Designing a nanobody against a Cro/CI family transcriptional regulator

The surface covered by the binder was a largely nonpolar helical face, bordered by charged side chains, on a Cro/CI family transcriptional regulator from Comamonadaceae. The binder was a nanobody of 117 residues. All structures and outcomes described here were computed rather than measured.

The target sequence: MKHEKIISDLGGVSEVARLCEVTPQAVSQWTGVNPENGEKREIPKARLMYLKAIRPDVFATTTASIDAEKAAA

The starting nanobody: QVQLQESGGGLVQAGGSLRLSCKASGITLRYYVTTWYRQAPGKERELVALIDVNGKTFTVDSVKGRFTISRDNVQNTVYLEMNNLKPEDTAVYYCNAQRPRSLPSYWGQGTQVTVSS

Folding the sequences together gives this model.
């Protein structure tokens, strides 16, 4: 759910594809579930770090929410 | 007119070192996220390292400890220092500059790095 929300917050599959200069099909492979084991797919770490660097405004909000949840726990 | 010019590539033996440069004109790299990518024949382009507008860096695990990215704001140049090179590092290396929250990015033409065994 976390990485799918990141993609949504960035503007969806098409916008993330434009930001990373990859196809929307490539971005779609970063989401959904692995059909063999039901586990969710994730944004590759290198792409995630790039997205954090070019859209810090989106990740500052997401990071703050995660940090607030950890602090409250 | 924005230009990014990569240089510093070449042929080197395994275990050797190279320093790639990405010199910019028409933009000031201090305000851009600069990323080094590489692409080997028949493979997808992959991110190798980046430096953000605050100077924070990231390198991918396959090159961590061997490659170092840095920025010289006086020379308006970003470097990729590559040590202990391996044949699998053979690729065309591209720099990319992206102003946060802005599109499009800018690309250099690439510089070939060839590591012989």
């Amino acid at each position: 759910m976390k990485h799918e929300k990141i993609i949504s917050d960035l503007g969806g599959v098409s916008e993330v594809a434009r930001l990373c200069e990859v196809t929307p099909q490539a971005v779609s492979q970063w989401t959904g579930v692995n059909p063999e084991n039901g586990e969710k797919r994730e944004i590759p770490k290198a792409r995630l770090m790039y997205l954090k660097a070019i859209r810090p405004d989106v990740f500052a909000t997401t990071t703050a929410s995660i940090d607030a949840e950890k602090a409250a726990a | 007119q924005v230009q990014l010019q990569e240089s510093g590539g070449g042929l080197v033996q395994a275990g050797g070192s190279l320093r790639l440069s990405c010199k910019a004109s028409g933009i000031t790299l201090r305000y851009y996220v600069t990323t080094w990518y590489r692409q080997a024949p028949g493979k997808e382009r992959e991110l190798v390292a980046l430096i953000d507008v605050n100077g924070k860096t990231f390198t991918v695990d396959s090159v961590k400890g061997r490659f170092t990215i840095s920025r010289d704001n006086v020379q308006n140049t970003v470097y990729l220092e590559m040590n202990n090179l391996k044949p699998e590092d053979t690729a065309v290396y591209y720099c990319n500059a992206q102003r946060p929250r802005s599109l499009p990015s800018y690309w250099g033409q690439g510089t070939q790095v060839t590591v012989s065994s």

Residues are numbered sequentially along each chain, not by an antibody scheme. At the start, the binder's Val33, Leu47, Leu50 and Phe58 lay along the target helix spanning Lys45 to Ile54. Its third complementarity-determining region (CDR3) gathered around the target's Ile54, and its Ser105 and Trp107 hydrogen-bonded to the target's Glu21. Each design was made from the running best, initially this nanobody, and compared with it.

The first design had tryptophan in place of Val33 in CDR1 and tyrosine in place of Phe58 in CDR2. The valine had touched the target's Ala53 and Ile54, and the phenylalanine its Lys45, Ala46 and Met49. Introducing the pair sharply lowered the predicted affinity. No reliable pose emerged. Both mutations added bulk against the helix and may have crowded it, but their effects could not be separated.

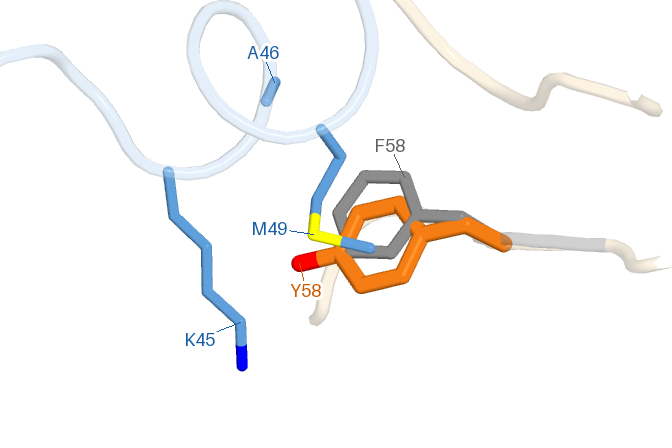
Tyrosine (orange) in place of Phe58 (gray), laid onto the earlier pose beside the target's Lys45, Ala46 and Met49 (blue). Throughout, dashed lines are the polar contacts of just the one model drawn; the text counts only contacts that most of the models share.

Next came arginine in place of Ser102, a CDR3 residue with no lasting target contact. The computed verdict on binding was neutral. The arginine found no steady partner either, probably leaving its charge in solvent, and the starting nanobody remained the running best.

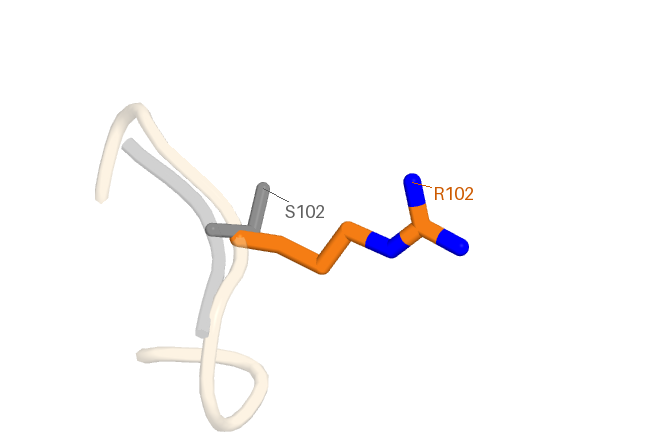
Arginine in place of Ser102, with no target residue close enough to draw.

Another design combined leucine in place of Phe58, on the target helix, with lysine in place of Arg101. This CDR3 arginine had rested against the target's Arg55 and Asp57 and made a backbone-to-backbone hydrogen bond with its Ile54. The variant was predicted to lose affinity. Its position on the target was uncertain, so neither mutation could be singled out.

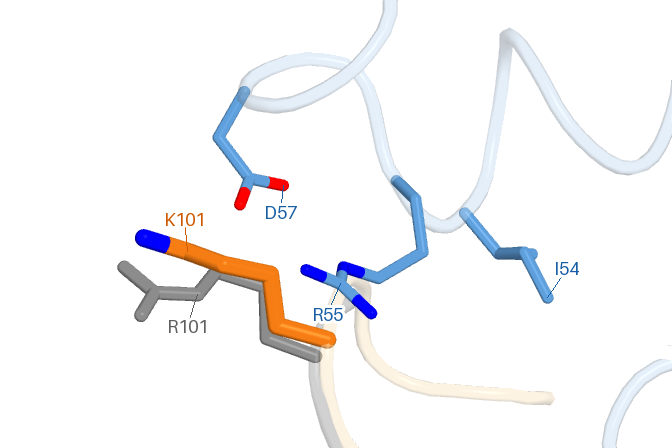
Lysine in place of Arg101, laid onto the earlier pose near the target's Ile54, Arg55 and Asp57.

Glycine in place of Arg101 then removed the side chain that lay against the target's Arg55 and Asp57. In the modelled complex, this variant bound about as favorably as the running best. The hydrogen bond to the target's Ile54 survived, suggesting that the backbone was what mattered here. The mutation was not kept.

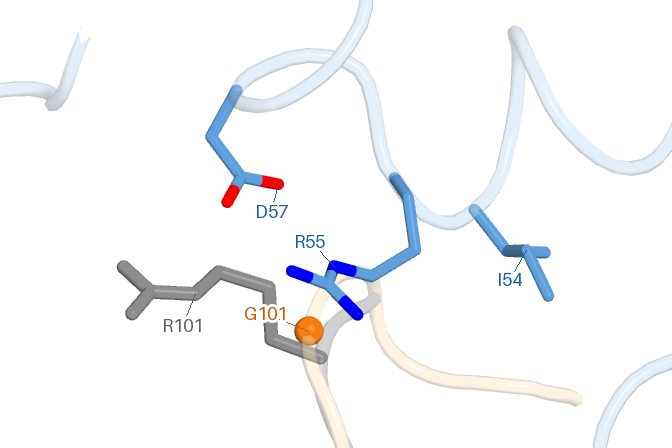
Glycine in place of Arg101, with the target's Ile54, Arg55 and Asp57.

The following design had arginine in place of both Tyr31, in CDR1, and Gln98, in CDR3. The tyrosine had made no steady contact, while the glutamine had touched the target's Ile54. With these mutations the predicted association improved, and the design became the running best. Arg31 stayed unengaged. Arg98 formed a salt bridge with the target's Glu21, hydrogen-bonded to its Tyr50 and Leu19 backbone, and lay against its Leu19 and Ile54, while the binder's Pro100 lost contact with that isoleucine. Arginine's long nonpolar stem and charged tip plausibly suited this boundary between oily and acidic surface, although neither mutation was tested alone.

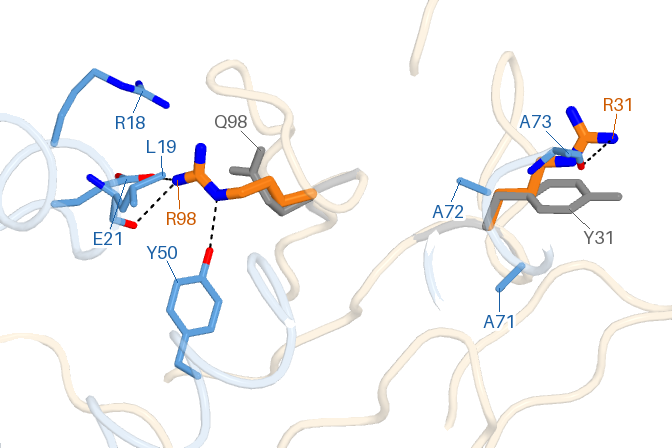
Arginines in place of Gln98 and Tyr31, with the old binder laid onto the new pose and the target's Arg18, Leu19, Glu21 and Tyr50.

Tyrosine was then tried in place of Leu103, a CDR3 residue resting on the target's Arg18. On the prediction, this could be called neutral for binding. The tyrosine kept that contact and hydrogen-bonded to the target's Glu15, and the binder's Pro100 returned to the target's Ile54. An exposed hydrogen bond may only replace one made with water. The running best was unchanged.

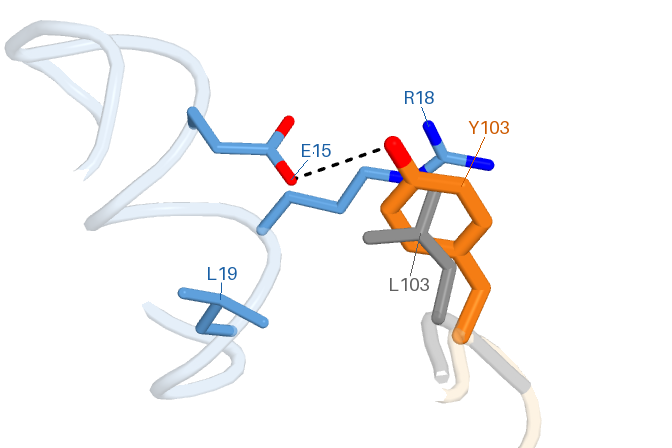
Tyrosine in place of Leu103, beside the target's Glu15, Arg18 and Leu19.

Tryptophan in place of Pro100 altered a CDR3 residue that only grazed the target's Ala53, Ile54 and Pro56. Introducing it lowered the predicted affinity. The large ring made only glancing contact, while the binder's Arg101 lost its backbone bond to the target's Ile54 and its contact with Asp57. The proline had probably held the loop in shape for that bond.

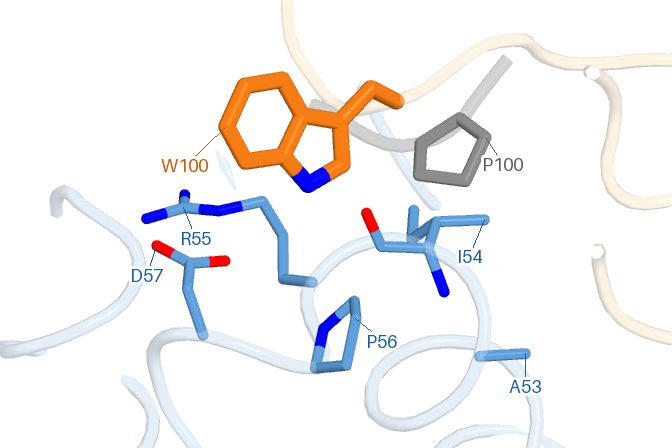
Tryptophan in place of Pro100, with target residues Ala53 through Asp57.

Proline in place of Val53, in CDR2, was paired with glycine in place of Ser102. Neither original residue had touched the target consistently. The computed verdict was strongly unfavorable, and the complex had no dependable pose. Proline restricts a backbone and glycine loosens it, so either loop might have been distorted.

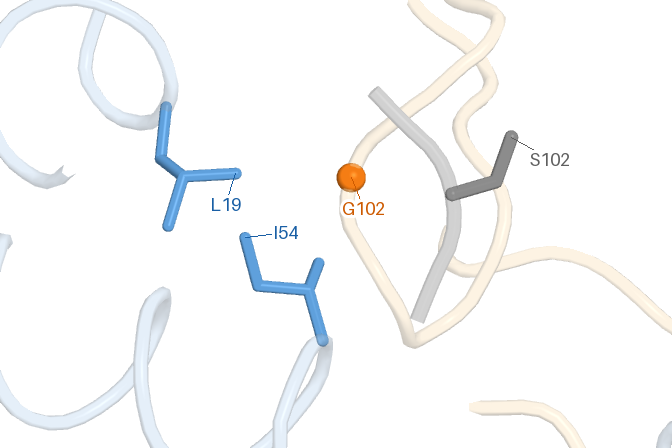
Glycine in place of Ser102, laid onto the earlier pose near the target's Leu19 and Ile54.

A CDR1 design had serine in place of Leu29 and leucine in place of Arg31, both positions without steady contacts. It was predicted to keep the affinity of the running best, and was not adopted. Neither new residue engaged the target, though the binder's Pro100 again met the target's Ile54. That Arg31 could be replaced pointed to Arg98 as the likelier source of the earlier gain.

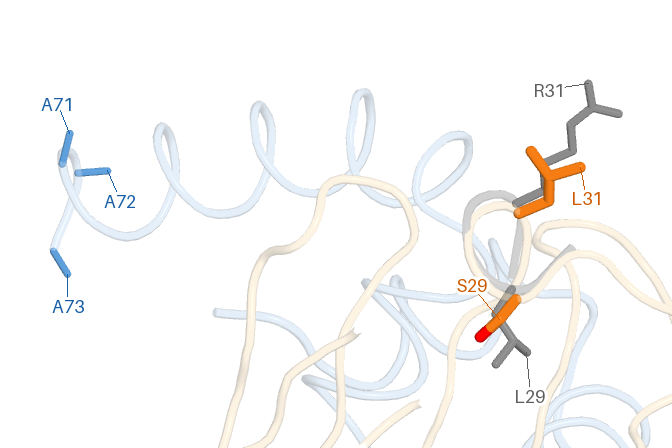
Leucine in place of Arg31 and serine in place of Leu29, with the target's Ala71, Ala72 and Ala73.

Tyrosine in place of Asn54 changed a CDR2 residue that had no regular partner on the target. In the modelled complex, the variant bound less favorably than the running best. The tyrosine had no partner either, so the contacts did not explain the loss.

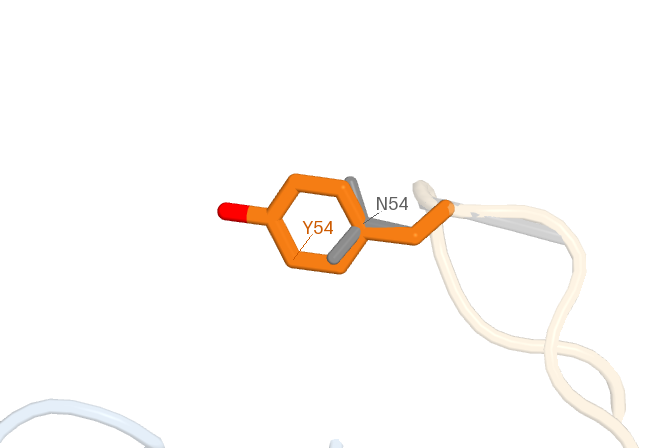
Tyrosine in place of Asn54, with the old binder laid onto the new pose and no target residue close enough to draw.

Isoleucine in place of Arg30, in CDR1, came together with aspartate in place of Pro104, in CDR3. Neither original had a stable hold on the target. With the pair, the predicted association deteriorated. The replacements also lacked steady contacts; an effect on loop shape or net charge was possible but unproven.

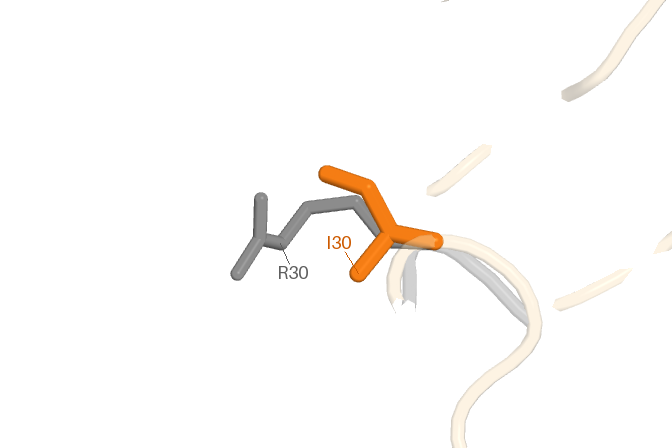
Isoleucine in place of Arg30, with the old binder laid onto the new pose and no target residue close enough to draw.

Isoleucine was then put in place of Ser102, which still had no steady contact. The prediction marked it as a loss for binding. The isoleucine did not engage the target either. Since arginine had been tolerated here in the starting nanobody, size alone seemed an unlikely cause; a branched, nonpolar residue may have suited the loop poorly.

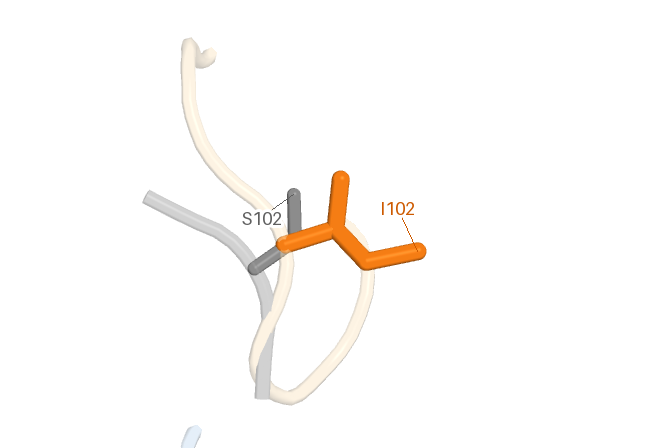
Isoleucine in place of Ser102, with no target residue close enough to draw.

Leucine in place of Phe58 was next examined alone, removing the ring that lay on the target's Lys45, Ala46 and Met49. Introducing it greatly lowered the predicted affinity. Of those partners, the leucine reached only the methionine. A broad, flat ring apparently covered this part of the helix better than a shorter, branched side chain.

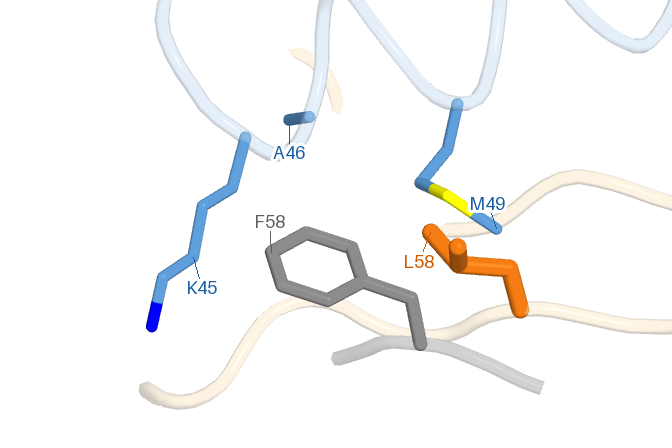
Leucine in place of Phe58, against the target's Lys45, Ala46 and Met49.

Another design joined phenylalanine in place of Leu50, in CDR2, with tyrosine in place of Leu103. The leucines had touched the target's Tyr50 and Arg18, respectively. The computed verdict was favorable, and both mutations entered the running best. Phe50 spread across the target's Met49, Tyr50 and Ala53, while Tyr103 lay on its Arg18 and made a backbone hydrogen bond to it. The binder's Val33 now reached the target's Tyr50, and the binder's Arg45 and Arg98 bonded to the target backbone at Glu21 and Arg18, respectively. Because Tyr103 alone had been neutral, fuller coverage of the helix by Phe50 was the likely cause, though the two might have cooperated.

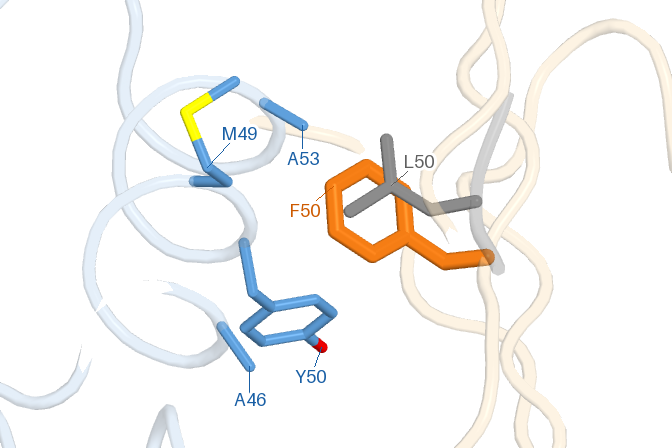
Phenylalanine in place of Leu50, against the target's Ala46, Met49, Tyr50 and Ala53.

Leucine in place of Phe58 was tried again on this new background, where the ring touched the target's Ala46 and Met49. The variant was predicted to lose affinity. Leucine kept both partners, though presumably over a smaller area, and the binder's Arg101 lost a salt bridge it had been making with the target's Asp57. Phe58 stayed.

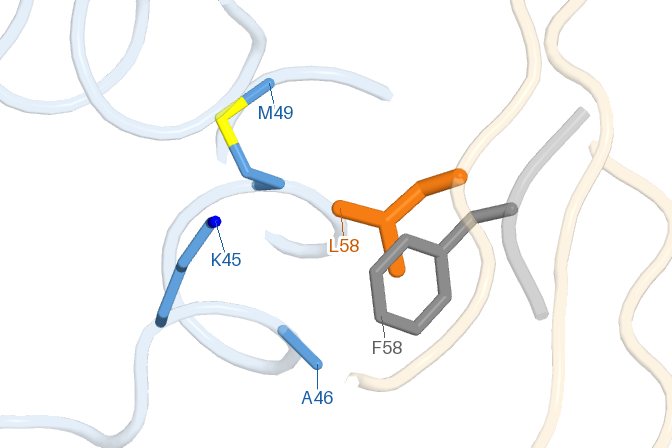
Leucine in place of Phe58, beside the target's Lys45, Ala46 and Met49.

Glycine in place of Arg101 was also revisited, now removing a side chain that formed that salt bridge to the target's Asp57. In the modelled complex, the variant bound more favorably than the running best, and replaced it. Only the backbone bond to the target's Ile54 remained at this position. Glycine may have let the loop settle more closely, but the contacts did not show why a formerly neutral mutation helped in this setting.

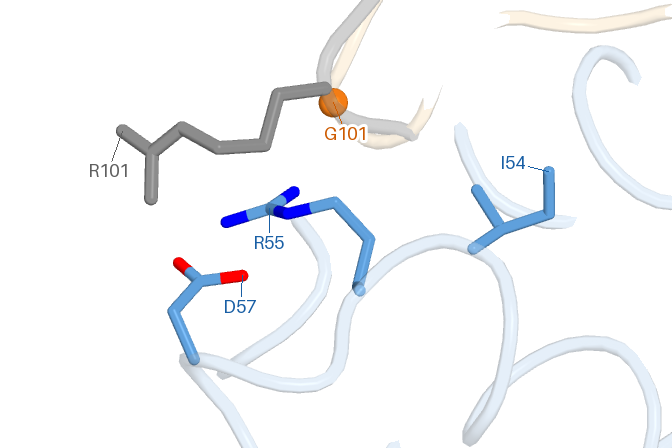
Glycine in place of Arg101, near the target's Ile54, Arg55 and Asp57.

Serine in place of Phe50 was combined with leucine in place of Phe58. Between them, the rings had covered the target's Ala46, Met49, Tyr50 and Ala53. With these mutations the predicted association deteriorated severely, and no credible pose was found. Leucine at 58 had been costly alone, and a small polar serine probably uncovered still more of the helix.

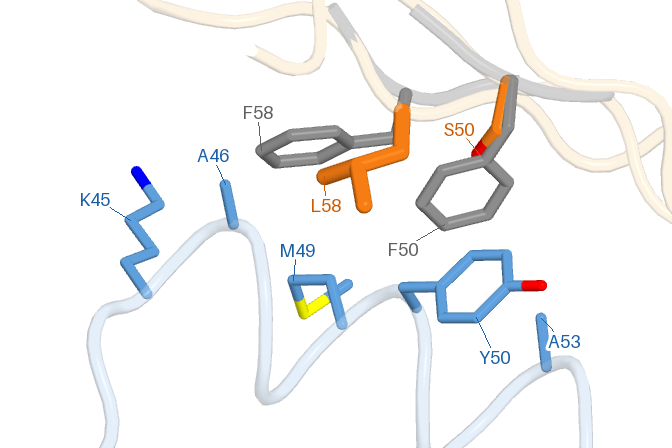
Serine and leucine in place of Phe50 and Phe58, laid onto the earlier pose beside the target's Ala46, Met49, Tyr50 and Ala53.

A further design had valine in place of Arg98 and glutamate in place of Ser102. The arginine had tied together the target's Arg18, Leu19, Glu21, Tyr50 and Ile54, and the serine by now hydrogen-bonded to its Glu15, Arg18 and Arg55. The prediction made this a heavy loss for binding. The pose shifted, Val98 touched only the target's Ile54, and Glu102 had no steady contact. The binder's Val33 also left the target's Tyr50, and its Tyr103 lost the bond to the target's Arg18. Valine could not supply arginine's polar bonds, and glutamate may have been repelled by the target's Glu15, but their shares of the loss were unknown.

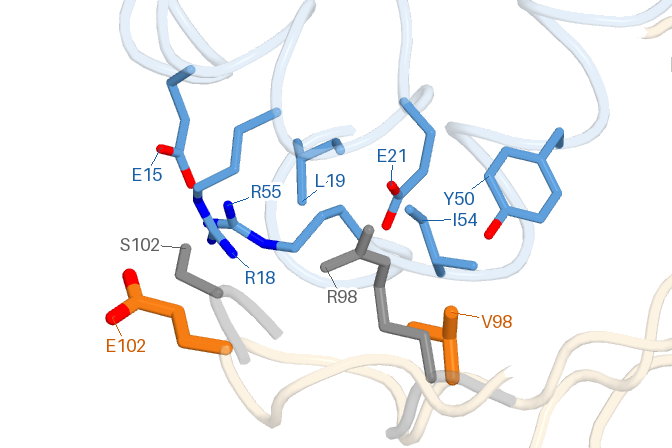
Valine in place of Arg98 and glutamate in place of Ser102, with the target's Glu15, Arg18, Leu19, Glu21, Tyr50, Ile54 and Arg55.

The best design overall carried Arg31, Phe50, Arg98, Gly101 and Tyr103. It was predicted to bind far better than the starting nanobody, and its interface was modelled with confidence.

Its sequence: QVQLQESGGGLVQAGGSLRLSCKASGITLRRYVTTWYRQAPGKERELVAFIDVNGKTFTVDSVKGRFTISRDNVQNTVYLEMNNLKPEDTAVYYCNARRPGSYPSYWGQGTQVTVSS

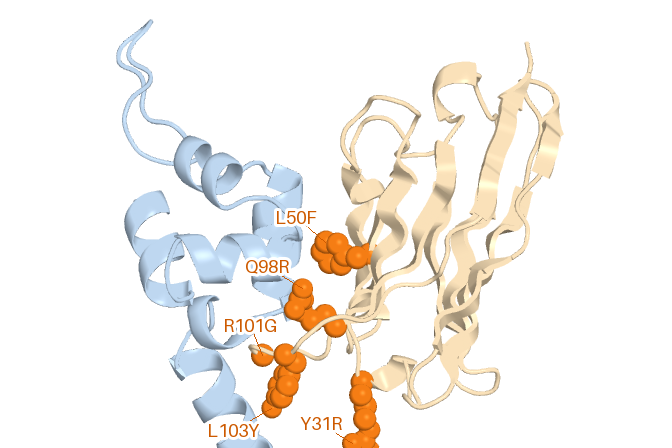
The whole final complex, with the target pale blue, the binder pale orange and the side chains that differ from the start as orange spheres.

The predictions favored a binder that covered the target helix from Ala46 to Ile54 with nonpolar side chains: phenylalanines at binder positions 50 and 58, flanked by Val33 and Leu47. They favored arginine at 98, long enough to cross the target's Leu19 and Ile54 and pair with its Glu21, even with the like charge of its Arg18 nearby. The binder's Arg45, Ser105 and Trp107 also gathered around that glutamate. In CDR3, the preferred arrangement was proline at 100, glycine at 101 with its backbone bonded to the target's Ile54, and a small polar serine at 102 reaching the target's Glu15, Arg18 and Arg55. Tyrosine at 103 fitted beside them but brought no predicted gain alone.

The predictions went against leucine at 58, tryptophan at 100, isoleucine at 102 and tyrosine at 54 of the binder. With less certainty, because these mutations came in pairs, they also discouraged added bulk at 33 and 58, small residues at 50 or 98, and changes to the prolines or flexibility of the surrounding loops.